How can a small protein cover a long, largely hydrophobic stretch of helices while accommodating the charged side chains scattered along it? That is the problem posed by LADA_0F04346g1_1, from Saccharomycetales, here for a 92-residue minibinder. The structures and binding effects below may be plausible, but they are computed, not measured.

Target sequence: MSEENGSEVFGKIKTHFPPAKIKKIMQTDEDIGKVSQATPVITGRSLEFFIAMLVNRSGHVAKDMGCRRISGDVMKKTIMSDEKFDFLRELVCGEHAKPEPEEEDEEE

Starting binder: NEEDEFSAANILPVPGGYFVNLRFLIKVFAKALKEIIRFHARMAKKIGEKEFTKKFLKWQDSQSDEMKKMRNFIMGKLSPEDIDDILDLAAQ

A model of the two together, with the target as the first chain:
């Protein structure tokens, strides 16, 4: 265990999402007990990248559809075409036909 | 309102020459947010905070400069009120 400064991770990672609210949501899960200071901050930064990835990928889908507007329909198609968004499909799209195959990128 | 999908008040121009309705983005994102938060909490518990942090830093460093700029752009356009709305929706 090599921690030179106890706040190094905390100081390197910042998020616009209030960590206290994220922690509160985490703790609604009864199986989650103690939550460190770092976990909500890291999670907030991950959320920021997720929305960025959604928009970026939706731009590619909009291009394929010949439009420059990322409408609700464009976002739905994006969610159905990329396996990293599988968990959103029922929440956003409801029942749906199988999406086209995409490159697997769940190695993280 | 849904009928004003791309009114000037709701349109966010994004890098690449595309336009996104900010309210649609918020609504879609809020549906995802609770599940993403819970996934991260469960992963941190499963592998430990040190390994969780290490995996995140490696993953973040692997992101392209374009993606890092997109993150900064979008988060700079969301007001603190938008962020609170997202979290409040997710907490329901």
């Amino acid at each position: 265990m090599s921690e030179e400064n106890g706040s190094e991770v905390f100081g390197k990672i910042k998020t616009h999402f209030p960590p206290a609210k994220i922690k509160k949501i985490m703790q609604t899960d009864e199986d989650i007990g103690k939550v460190s200071q770092a976990t909500p901050v890291i999670t907030g930064r991950s959320l920021e990248f997720f929305i960025a990835m959604l928009v970026n990928r939706s731009g590619h889908v909009a291009k394929d559809m010949g439009c420059r507007r990322i409408s609700g329909d464009v976002m739905k198609k994006t969610i159905m075409s990329d396996e990293k968004f599988d968990f959103l499909r029922e929440l956003v799209c409801g029942e749906h036909a199988k999406p086209e195959p995409e490159e697997e990128d769940e190695e993280e | 309102n849904e009928e004003d999908e791309f009114s000037a008040a709701n349109i966010l121009p994004v890098p690449g020459g595309y336009f996104v309705n900010l309210r649609f983005l918020i609504k879609v994102f809020a549906k995802a947010l609770k599940e993403i938060i819970r996934f991260h909490a469960r992963m941190a518990k499963k592998i430990g905070e040190k390994e969780f942090t290490k995996k995140f830093l490696k993953w973040q460093d692997s992101q392209s400069d374009e993606m890092k700029k997109m993150r900064n752009f979008i988060m700079g356009k969301l007001s603190p009120e938008d962020i609170d709305d997202i979290l409040d929706l997710a907490a329901q």

Each round is compared with the best design so far, and only improvements are carried forward.

What is the predicted binding outcome of F24L/R71I? No meaningful shift. In binder helix 1, Leu24 sits more firmly against target Gly72 and Met75 than phenylalanine does. In helix 3, Ile71 gives up a salt bridge to target Glu48 but also removes a positive charge near target Arg45, effects that may cancel.

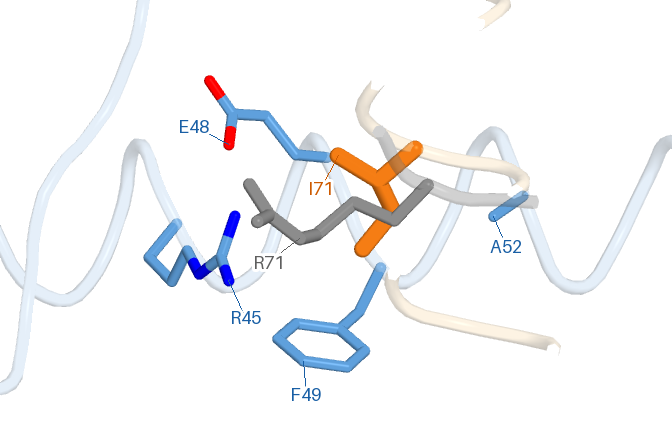
R71I, with the old side chain gray, the new one orange, and target Arg45, Glu48, Phe49 and Ala52 blue. Each close-up shows one of several predicted models, with close polar atoms joined by dashes; the text counts only contacts that most of the models share.

Is T53A predicted to be beneficial, detrimental or neutral? Neutral. Thr53, in binder helix 2, rests against target Val9 and Ile42, whereas alanine only grazes Ile42, suggesting that those contacts contribute little.

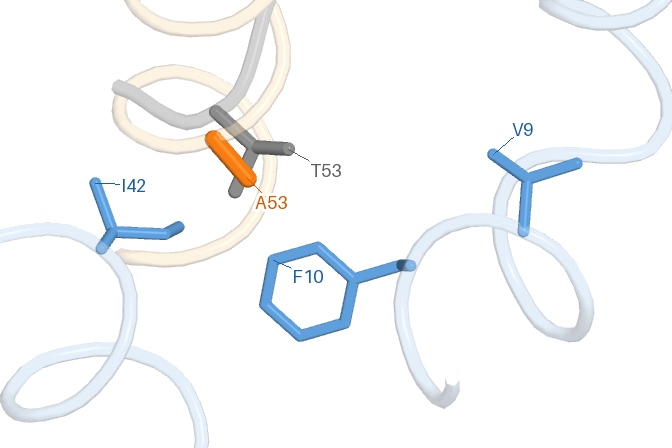
T53A beside target Val9, Phe10 and Ile42.

Does F19I/I37A improve recognition of the target? Yes, predicted recognition improves, and both substitutions are kept. In binder strand 2, Ile19 retains the backbone hydrogen bonds to target Arg68 and Ile70 and adds contact with Arg69. In helix 1, Ala37 keeps target Met26 but lets go of Ile22, Ile25, Thr43 and Leu47. Branched isoleucine suits a strand and alanine suits a helix, which may help, but neither substitution is tested alone.

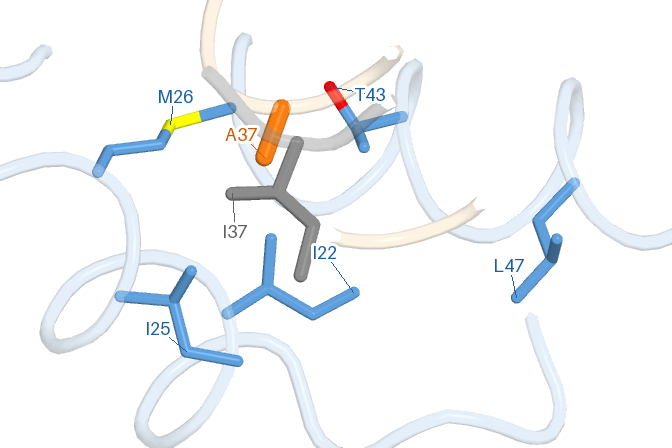
I37A among target Ile22, Ile25, Met26, Thr43 and Leu47.

Would E49F/A90F make a stronger or weaker binder? Neither; predicted binding is comparable. In binder helix 2, Phe49 trades a hydrogen bond to target Ser36 for contact with Gly6. In helix 4, Phe90 reaches target Ile22 and Ile25, where alanine only brushes Ile25. The added hydrophobic surface brings no evident net benefit.

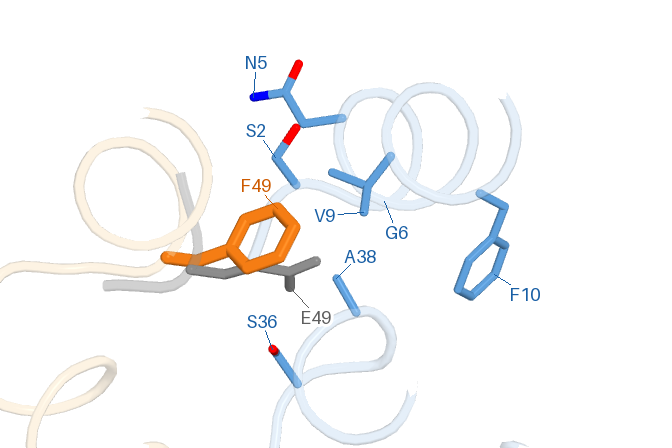
E49F near target Gly6, Ser36 and Ala38.

Is the F56I/A91R variant a poorer binder than the best design so far? No, it is predicted to be equivalent. In binder helix 2, Ile56 keeps target Ile42 but loses the ring's contacts with Ile13, Arg45 and Ser46. Arg91, in helix 4, meets target Ile25 while bringing a like charge near Lys24. New contacts elsewhere, including binder Trp59 with target Met53, may compensate.

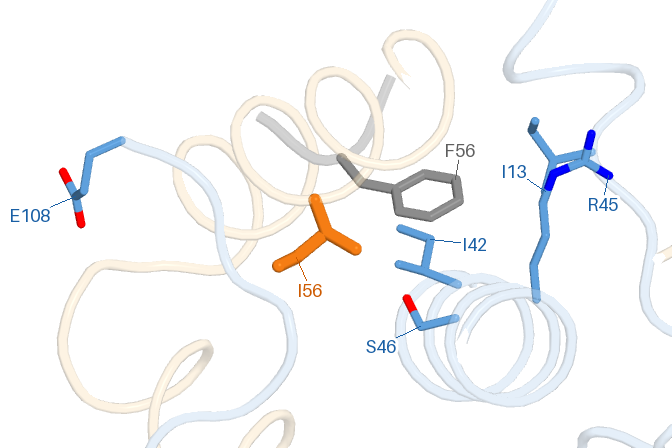
F56I beside target Ile13, Ile42, Arg45 and Ser46.

Could you say whether A41Y/A91I is favourable for binding? It is predicted to be neither favourable nor harmful. In binder helix 1, Tyr41 keeps target Met26 and Ile32, adds Val35 and hydrogen-bonds to the Gly33 backbone. Binder Ile91 settles against target Lys24, Ile25 and Thr28. The loss of polar links from binder Arg42 and Lys45 to target Asp29 and Asp31 may offset these gains.

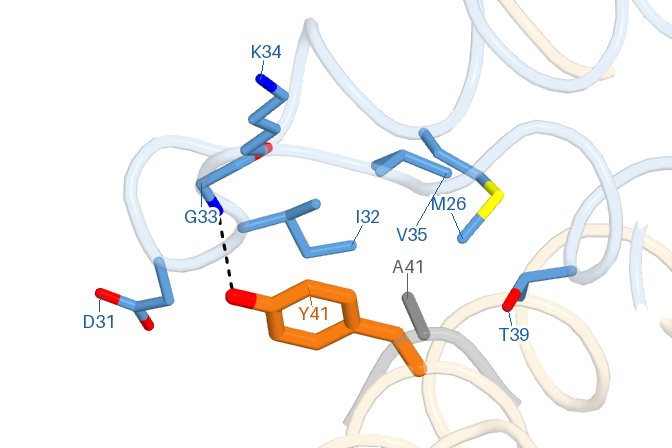
A41Y near target Met26, Ile32, Gly33 and Val35.

What does F29A do to predicted binding? It improves it, and the substitution is kept. In binder helix 1, alanine touches target Ile51 just as phenylalanine does. Elsewhere, binder Val20, Asn21 and Phe24 gain contacts with target Met75, Ser71 and Lys76, respectively. Removing the ring may let this region settle closer.

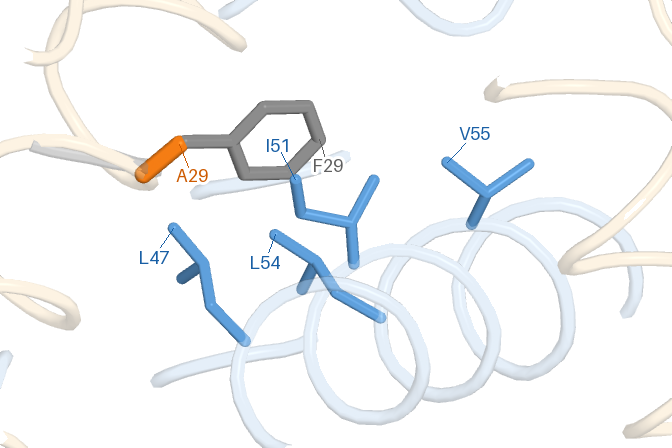
F29A facing target Leu47, Ile51, Leu54 and Val55.

Which label fits G16K: beneficial, detrimental or neutral? Neutral, by prediction. This binder loop position hydrogen-bonds to target Arg68 through its backbone, which either residue can supply, and the lysine side chain adds no contact.

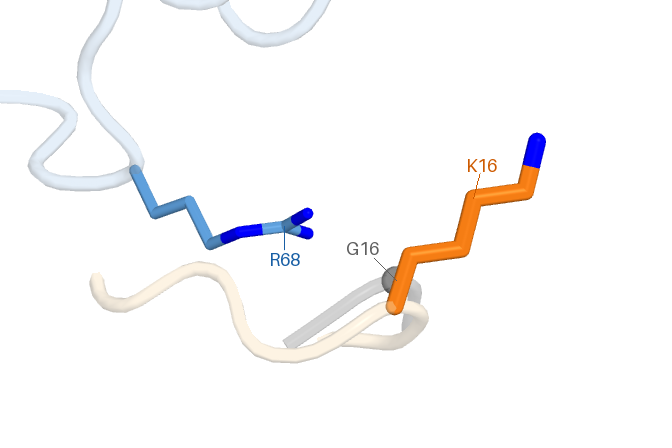
G16K beside target Arg68.

Does F24Q confer better recognition of the target? No; predicted recognition is unaffected. Binder Phe24 lies against target Gly72, Met75 and Lys76, while polar glutamine keeps only Gly72. As the earlier leucine variant also suggests, the ring seems dispensable.

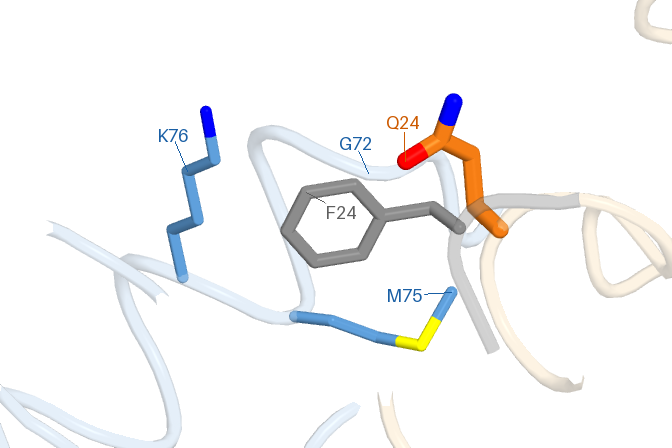
F24Q near target Gly72, Met75 and Lys76.

With A32V, would you expect a stronger or weaker binder? Neither; modelled binding is much as before. In binder helix 1, alanine touches target Phe50 and Phe87, while valine touches Leu47, Phe50 and Leu88. This hydrophobic patch apparently accepts the extra bulk without rewarding it.

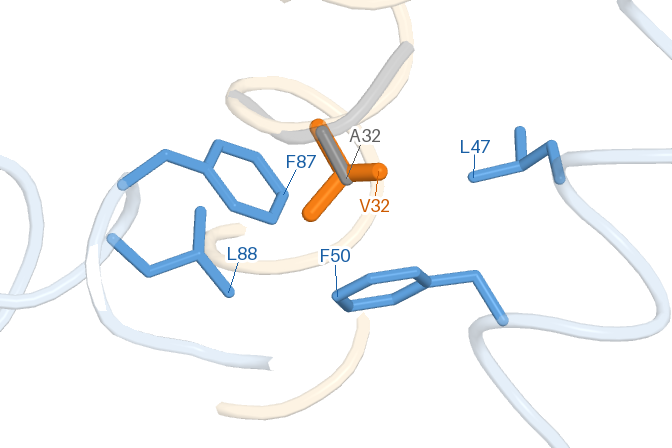
A32V among target Leu47, Phe50, Phe87 and Leu88.

Does V28F/T53M bind more poorly than the best design so far? No, the two are computed to be equivalent. In binder helix 1, Phe28 keeps target Ile79 and exchanges Leu54 and Leu88 for Met75, Lys76 and Val92. Binder Phe24 loses target Met75 and Lys76, so the packing seems mostly redistributed. The longer binder Met53 reaches target Ile13 as well as Ile42.

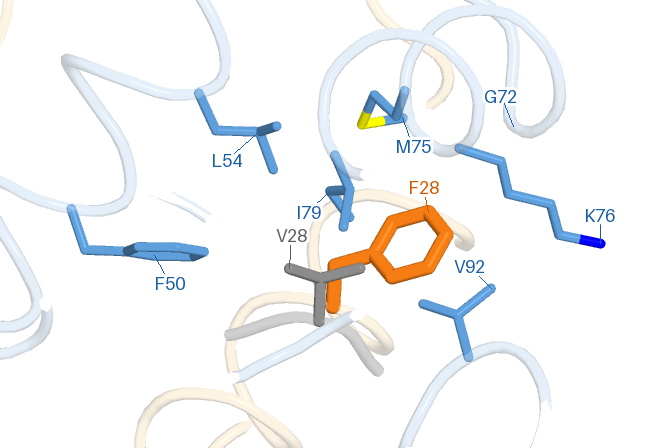
V28F near target Leu54, Met75, Lys76, Ile79 and Val92.

Is M70L/M75L a favourable change for binding? The prediction is neutral. In binder helix 3, Leu70 keeps target Ala52 and swaps Val55 for Asn56, while Leu75 preserves contact with target His16, Phe17 and Glu48. Leucine appears an adequate nonpolar stand-in for these methionines.

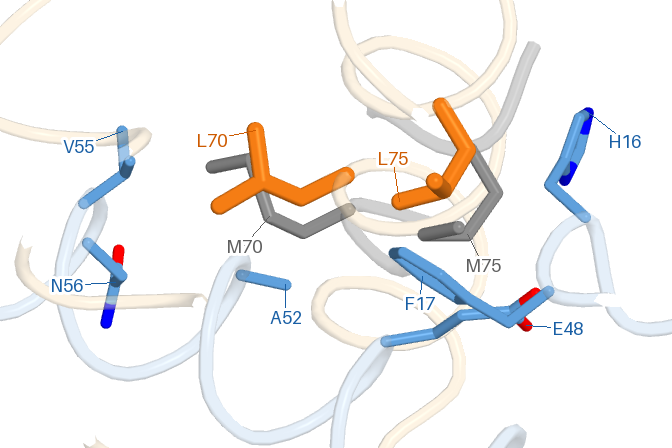
M70L/M75L beside target His16, Phe17, Glu48, Ala52, Val55 and Asn56.

What is the binding outcome of A32R/D84L? No meaningful shift is predicted. Binder Arg32 keeps target Phe50, exchanges Phe87 for Leu47 and forms a salt bridge with Asp86. In helix 4, Leu84 replaces a salt bridge to target Lys21 with simple packing. The ion pair gained may balance the one lost.

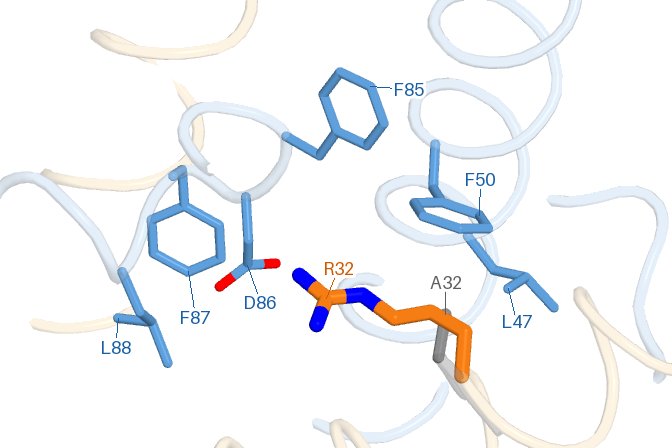
A32R near target Leu47, Phe50, Asp86 and Phe87.

Would you label K31L/E49S beneficial, detrimental or neutral? Beneficial, by prediction, and both substitutions are kept. In binder helix 1, Leu31 retains target Leu91 and loses Leu88, while binder Ser49 gives up the hydrogen bond to target Ser36 and scarcely reaches it. Binder Phe24 and Val28 gain contact with target Val92. Removing a charge beside the target's leucines plausibly helps, although credit cannot be assigned to either substitution alone.

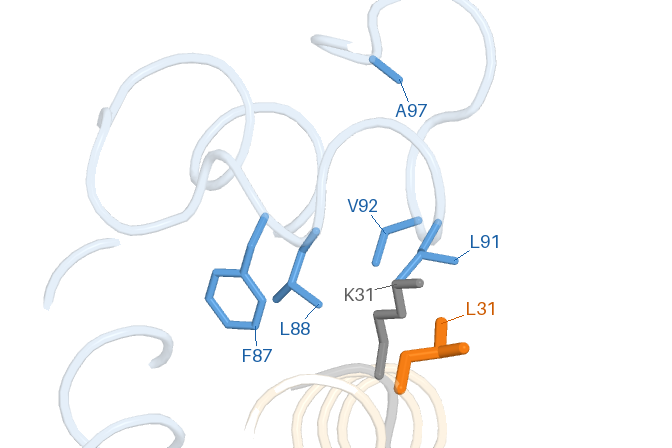
K31L beside target Phe87, Leu88, Leu91 and Val92.

Does E3Y/T53V improve recognition? No; computed recognition is unchanged. Binder loop position 3 makes no lasting target contact with either side chain. Binder Val53 adds target Phe10 to Ile42, yet fares like the alanine and methionine variants, suggesting a tolerant position.

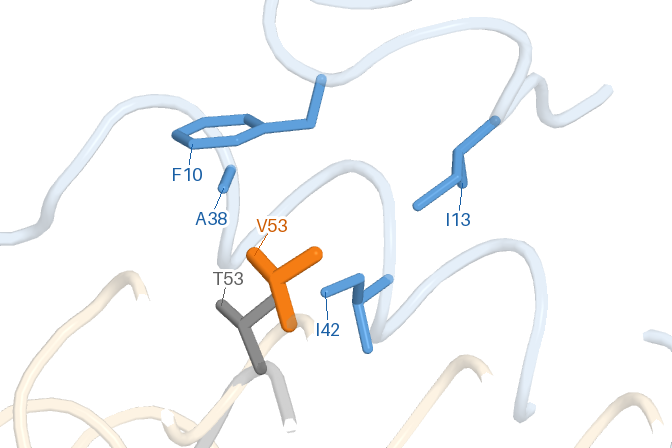
T53V near target Phe10, Ile13, Ala38 and Ile42.

If V28M/M67W were made, would the binder be stronger or weaker? Weaker, by prediction. Binder Met28 keeps target Leu54 and Val92 but trades Phe50 for Ile79. In helix 3, Trp67 meets the same target residues as methionine: Phe49, Ala52, Met53 and Asn56. Meanwhile, binder Phe6 loses target Arg69, Ile70 and Ser71. Added bulk may shift the fit, but the local contacts do not reveal which substitution is responsible.

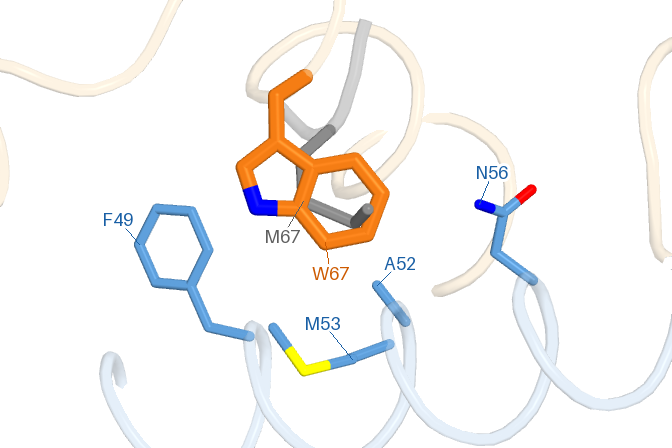
M67W against target Phe49, Ala52, Met53 and Asn56.

Is F52L/M67I a poorer binder than the best design so far? No, it is modelled as equivalent. In binder helix 2, Leu52 only skims target Thr39 and Ile42, where phenylalanine makes firm contact, and binder Ile67 loses target Ala52. New contacts from binder Ile36 and His40 to target Thr43 and Ile42 may make up the difference.

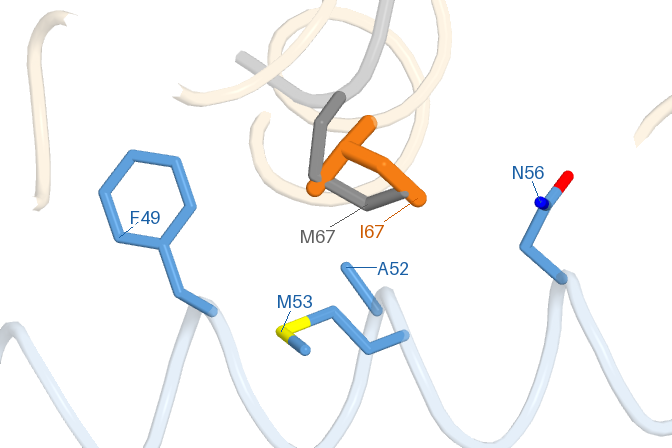
M67I against target Phe49, Ala52, Met53 and Asn56.

The best design overall carries F19I/F29A/K31L/I37A/E49S. It is predicted to bind far better than the start, with a confidently modelled interface.

Final binder: NEEDEFSAANILPVPGGYIVNLRFLIKVAALALKEIARFHARMAKKIGSKEFTKKFLKWQDSQSDEMKKMRNFIMGKLSPEDIDDILDLAAQ

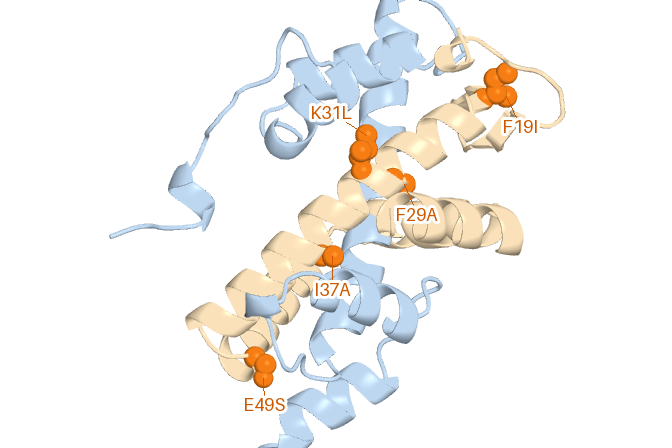
The final complex, with the target pale blue, the binder pale orange, and side chains that differ from the start as orange spheres.

The predictions favour a broad, mostly nonpolar interface. In binder helix 1, Leu25, Val28, Ala32 and Ile36 cover the target surface around Phe50, Ile51, Leu54 and Phe87. Alanine is preferred to phenylalanine at binder position 29, while Ala37 with Ile19, and Leu31 with Ser49, are supported only as pairs. Binder strand 2 supplies backbone hydrogen bonds to target Arg68 and Ile70. Binder Trp59 and Met67 flank target Phe49, and binder Met75, Ile83 and Leu87 cover target Phe17. Binder Arg71 and Asp84 form salt bridges, though variants lacking either rank similarly.

Binder positions 16, 24, 32 and 53 appear tolerant of the side chains tried. The combination to avoid is Met28 with Trp67 in the binder, and enlarging side chains merely to add contacts brings no predicted gain. Overall, the predictions favour compact nonpolar side chains where helix 1 meets the target.